Student: What is the starting design, and how does it sit on its target?
The target, an RNase III domain-containing protein from Penicillium: MVRQLSLSSEEEVALAQIAGYRFKNKKLLEIAIQSRGSNFLWQGNERLSVLGQTTLTMCIELIGCATGQYKVEMDASRKELASRERLIQLGRNLGLAKFIRLGNSCPGTVAPGQMLSAVQALIAAIYLDSSMDIQQIMHVLNHMGLISGTYDQVLRYVE
The starting minibinder, 82 residues long: SSDISDNIDELLKTVSKYSDNLEELAEDLKEVLKHNPDDEEAIKFLKSLIKALKNFDESIELASFLSKFDDDDDDDDDASSS

Tutor: All structures and binding effects here are model predictions, so experiments might disagree. The binder's first helix runs along the target's Arg47, Leu51, Thr54, Met58 and Met74. Its second meets the target's Leu28, Leu128 and Met132, and its third reaches the target's C-terminal end.

Student: Does predicted binding survive the binder replacement Asn21→Gln intact?

Tutor: Yes, and it improves greatly. Like Asn21, Gln21 lies against the target's Val50 and Leu51, but it adds a hydrogen bond to the target's Thr54. The extra methylene probably brings the amide within reach. Gln21 is carried forward.

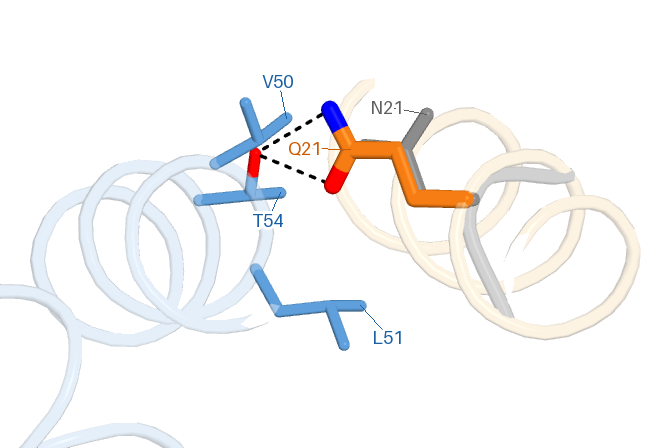
Asn21→Gln, old side chain in gray and new in orange, with the target's Val50, Leu51 and Thr54 in blue. Throughout, dashed lines are the polar contacts of just the one model drawn; some don't hold up in repeat predictions, and the text doesn't count them.

Student: Tell me whether Tyr18→Arg + Asp28→Leu + Phe45→Tyr binds better or worse than the best design so far.

Tutor: Far worse, by prediction. With no reliable pose, only the old contacts offer clues. Tyr18 nestles among the target's Leu51, Tyr127 and Met132, a largely nonpolar patch that may resist a charge. Leu28 cannot keep the binder's salt bridge to the target's Arg47.

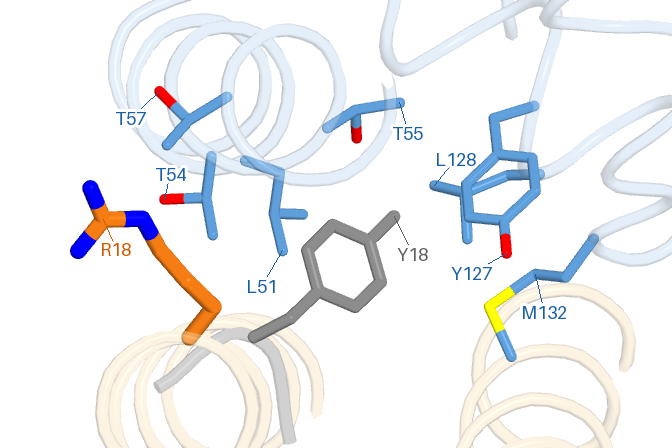
Tyr18→Arg, laid onto the earlier pose, with the target's Leu51, Thr54, Thr55, Tyr127 and Met132.

Student: Could Phe45→Ile + Lys51→Glu + Phe56→His give a tighter hold?

Tutor: No, the modelled hold stays similar. Ile45 keeps the contact with the target's Leu28 and trades its Trp42 for Ile31. His56 still meets the target's Met132, and the binder's position 51 only grazes the target with either charge. None of these is kept.

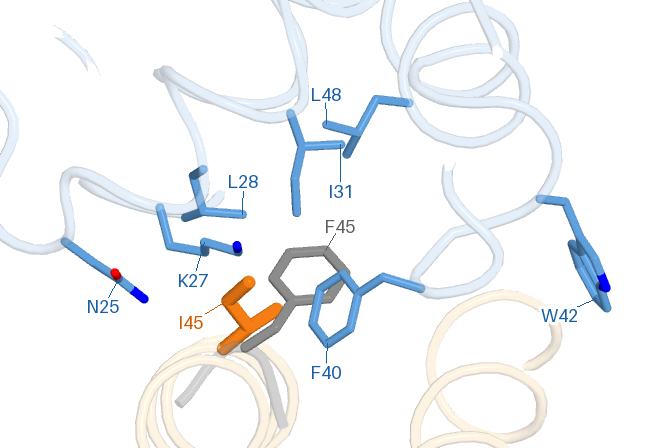
Phe45→Ile near the target's Leu28, Ile31 and Trp42.

Student: What's the effect of Ile4→Asp + Ile8→Val + Glu10→Lys + Gln21→Ser on predicted binding?

Tutor: Strongly negative. Ser21 loses the target's Val50 and the hydrogen bond to its Thr54. Lys10 swaps one like-charged target neighbor, Glu61, for another, Arg78. Asp4 and Val8 make only glancing contact, so the first two changes are the likelier culprits.

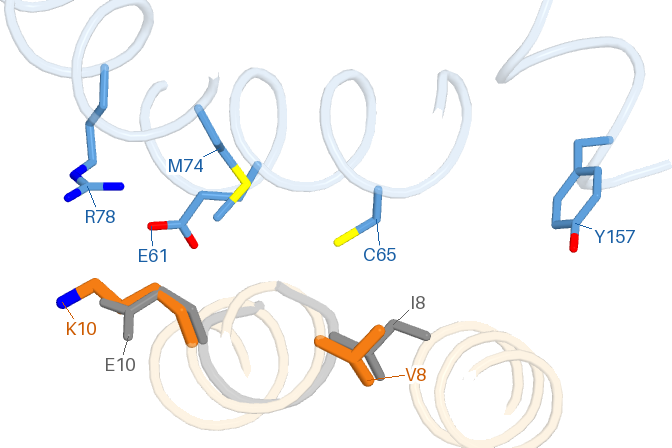
Glu10→Lys and Ile8→Val with the target's Glu61, Cys65, Met74 and Arg78.

Student: Does binding survive Asp6→Glu + Ile8→Val + Gln21→Asn intact?

Tutor: No, it is predicted to weaken. Glu6 settles against the target's Lys71, but Asn21 gives up the hydrogen bond to the target's Thr54. That mirrors the first step and suggests that reach matters here, though Val8 may contribute.

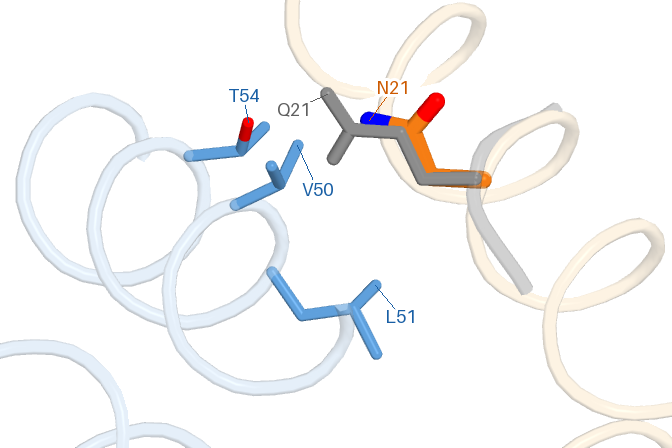
Gln21→Asn beside the target's Val50, Leu51 and Thr54.

Student: Is Asn7→Phe + Glu10→Lys + Tyr18→Asn + Lys44→Tyr better or worse than the best design so far?

Tutor: Much worse in the model, with no trustworthy pose. Phe7 cannot make Asn7's side-chain hydrogen bond to the backbone of the target's Gln69, and small, polar Asn18 probably underfills the tyrosine's site. The blame can't be divided among the replacements.

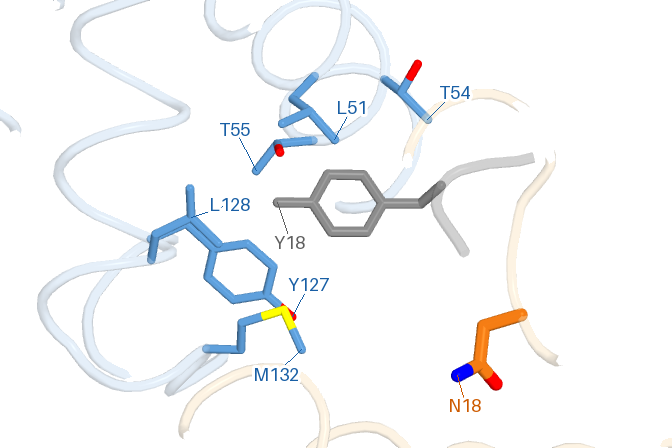
Tyr18→Asn, overlaid on the earlier pose, with the target's Leu51, Tyr127 and Met132.

Student: Could Glu10→Pro + Asp28→Val + Lys44→Asp tighten the hold?

Tutor: No, a far looser hold is expected. Val28 touches the target's Arg47 but forms no salt bridge, and Asp44 only brushes the target's Asn25. Pro10 still meets the target's Met74, yet proline lacks a backbone NH and may distort the helix. That could explain why the binder's Asp3 lets go of the target's Lys71.

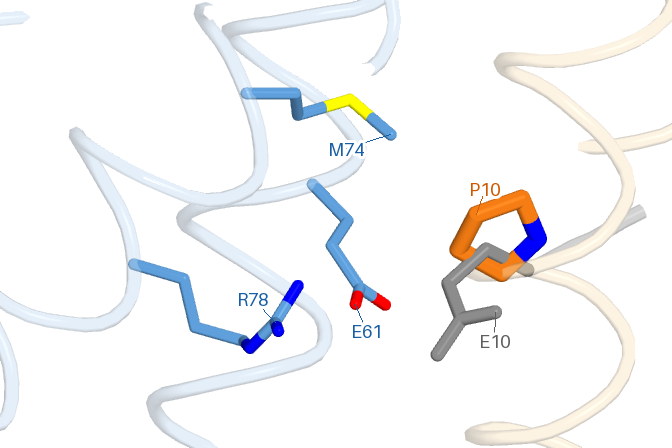
Glu10→Pro near the target's Glu61, Met74 and Arg78.

Student: What's the predicted effect of Glu10→Gly + Phe45→Ile + Ser48→Thr?

Tutor: Neutral. Gly10 sheds both the contact with the target's Met74 and the like charge beside its Glu61. Ile45 stays on the target's Leu28, and Thr48 gains a hydrogen bond to the target's Asn25. Gains and losses may cancel, and the best design so far stands.

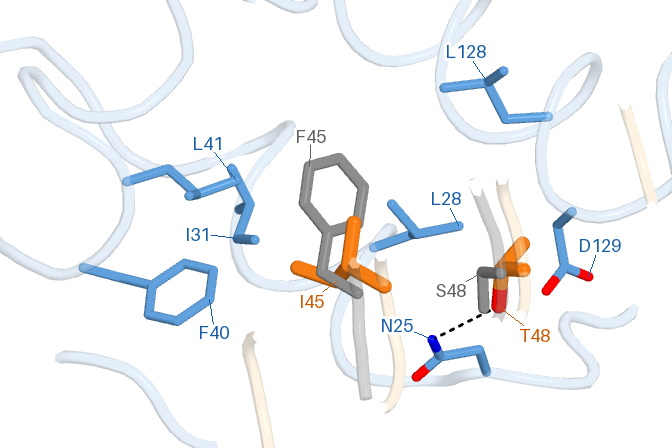
Phe45→Ile and Ser48→Thr with the target's Asn25, Leu28, Ile31 and Phe40.

Student: Does binding come through Phe45→Leu + Glu61→Leu intact?

Tutor: Yes, and the prediction improves. Leu45 rests on the target's Leu28 and Ile31. The binder's Glu61 has no lasting contact, whereas Leu61 reaches the target's Ile134. Both leucines meet nonpolar partners, so either could be responsible, and both are kept.

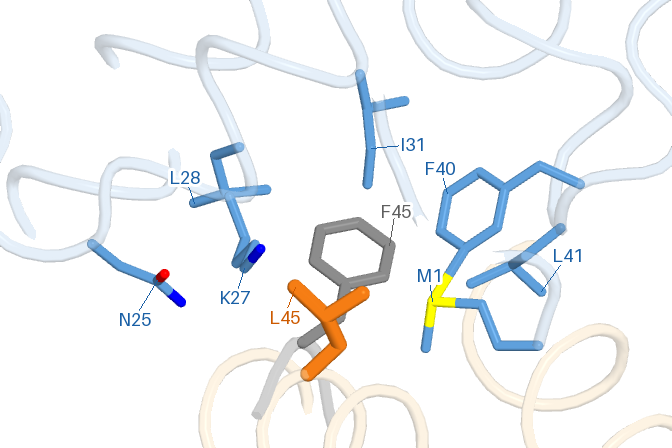
Phe45→Leu near the target's Lys27, Leu28 and Ile31.

Student: Does Asp3→Glu + Tyr18→Met + Asp28→Glu leave binding better or worse than in the best design so far?

Tutor: Better, as computed. Flexible, nonpolar Met18 keeps the target's Thr54, Thr55 and Tyr127, and picks up its Met58 while leaving Leu51 and Met132. Glu28 preserves the salt bridge to the target's Arg47 and now also lies against it, though the binder's Glu24 loses its own bridge there. Glu3 retains the hydrogen bond to the target's Lys71 backbone. They go forward together, with the credit shared.

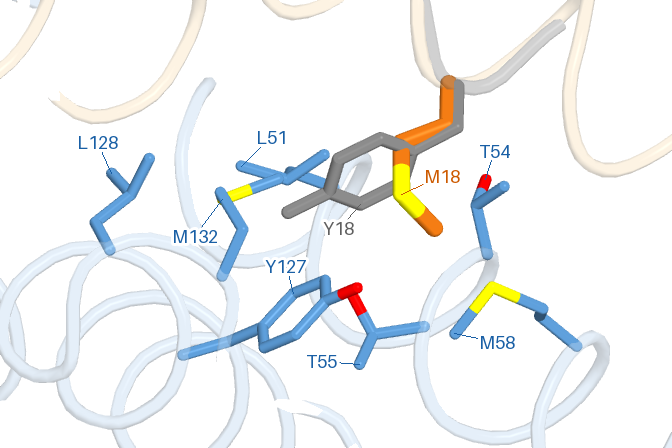
Tyr18→Met among the target's Thr54, Thr55, Met58 and Tyr127.

Student: Could Glu3→Trp + Asp6→Leu + Leu45→Ala give a firmer grip?

Tutor: No, the predicted grip is much looser. Trp3 stays on the target's Tyr70 but loses the bond to its Lys71 backbone, and Leu6 finds no steady partner. Ala45 seems too short to reach the target's Lys27 and Leu28 as Leu45 does.

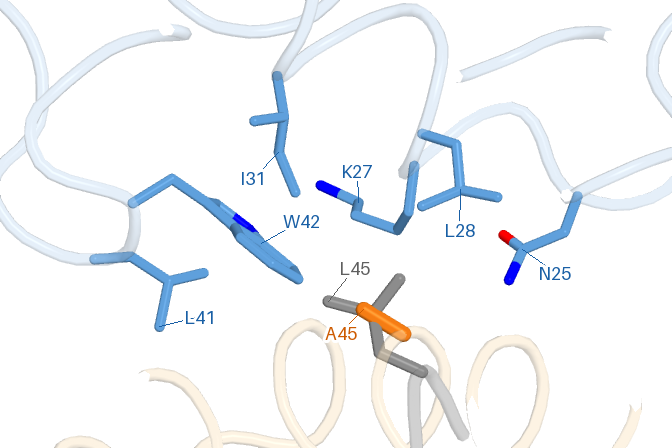
Leu45→Ala with the target's Asn25, Lys27, Leu28 and Trp42.

Student: What's the effect of Leu45→Asn + Ala52→Ser + Phe56→Ile?

Tutor: Sharply negative for predicted binding. Asn45 comes away from the target's Lys27 and Leu28, while Ser52 and Ile56 both leave its Met132. The binder's Glu41 also loses its salt bridge to the target's Lys27. A more polar face probably loosens the second helix.

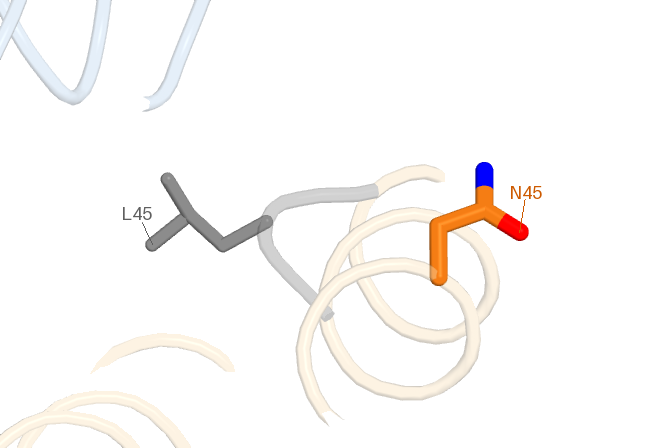
Leu45→Asn, with the old binder laid onto the new pose and no target residue close enough to draw.

Student: Does binding survive Asn7→Ser + Glu10→Lys + Leu11→Phe + Glu28→Tyr?

Tutor: No, modelled binding weakens greatly. Yet Ser7 bonds to the target's Gln69 and Lys71 backbones, Lys10 pairs with the target's Glu61, and Phe11 adds the target's Met58 and Cys65. Against that, Lys10 sits near the target's positive Arg78, Tyr28 forfeits the salt bridge to its Arg47, and the binder's Glu3 and Leu25 lose hydrogen bonds. The contacts don't fully explain so large a drop.

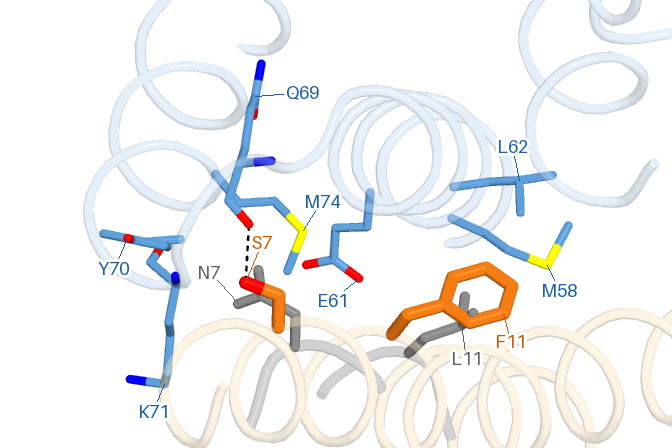
Asn7→Ser and Leu11→Phe with the target's Met58, Glu61, Leu62, Gln69 and Lys71.

Student: Tell me whether Thr14→His + Leu45→Tyr + Lys68→Glu does better or worse than the best design so far.

Tutor: Far worse, says the prediction, and no dependable pose emerges. The replacements remove Thr14, which bonds to the target's Glu61, and Lys68, which bonds to the backbone at its Arg156 and Tyr157. Tyr45 appears in an earlier variant without a clear pose, so its hydroxyl may fit poorly, but it is never tested alone.

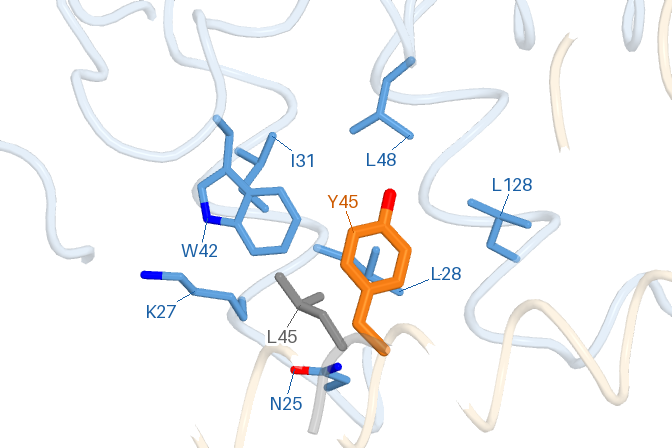
Leu45→Tyr near the target's Lys27, Leu28, Ile31 and Trp42.

Student: Could Leu22→Val + Ile60→Gly + Leu62→His + Asp72→Glu tighten the hold?

Tutor: Yes, a tighter hold is predicted. Val22 keeps the target's Leu51 and Met132 and adds its Leu128. The binder's Met18 and Leu53 also gain the target's Met132, though Met18 leaves the target's Thr54 and Thr55. Perhaps the smaller valine lets its neighbors settle closer. The other replacements make no steady contact, but could act through the binder's fold. All are kept.

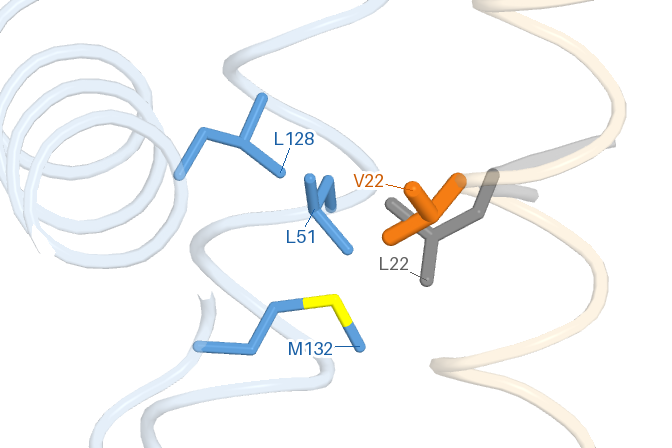
Leu22→Val with the target's Leu51, Leu128 and Met132.

Student: Which design is best overall?

Tutor: This last one, with a confidently modelled interface and far better predicted binding than the start.
Its sequence: SSEISDNIDELLKTVSKMSDQVEELAEELKEVLKHNPDDEEAIKLLKSLIKALKNFDESGLHASFLSKFDDEDDDDDDASSS

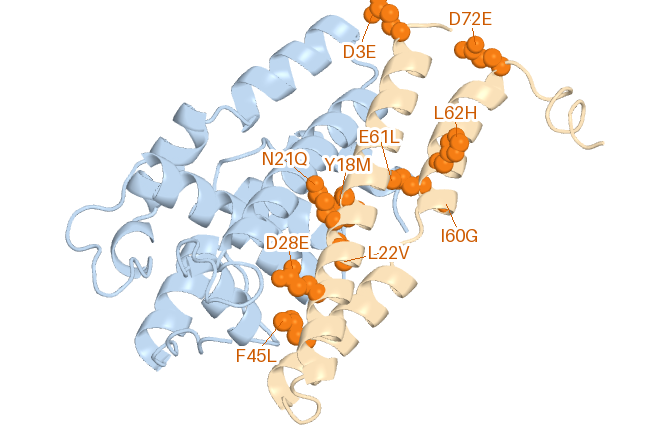
The final complex, target in pale blue and binder in pale orange, with side chains that differ from the start as orange spheres.

Student: So what does this target want from a binder?

Tutor: The predictions favor a nonpolar center with polar anchors around it. The binder's Leu11, Val15, Met18 and Val22 cover the target's Leu62, Met58, Tyr127 and Leu51, while its Ala52, Leu53 and Phe56 surround the target's Met132. Binder position 45 suits leucine, isoleucine or phenylalanine against the target's Leu28.

The best-supported anchor is the binder's Gln21, bonded to the target's Thr54. The favored designs also keep an acid at binder position 28 for the target's Arg47, and hydrogen bonds from the binder's Glu3, Asn7 and Thr14 to the target's Lys71, Gln69 and Glu61.

In the binder, the predictions argue against shorter side chains at 21, arginine or asparagine at 18, proline or lysine at 10, an uncharged 28, and alanine, asparagine or tyrosine at 45. Apart from glutamine's advantage over asparagine at 21, these lessons come from combined replacements and remain inferences.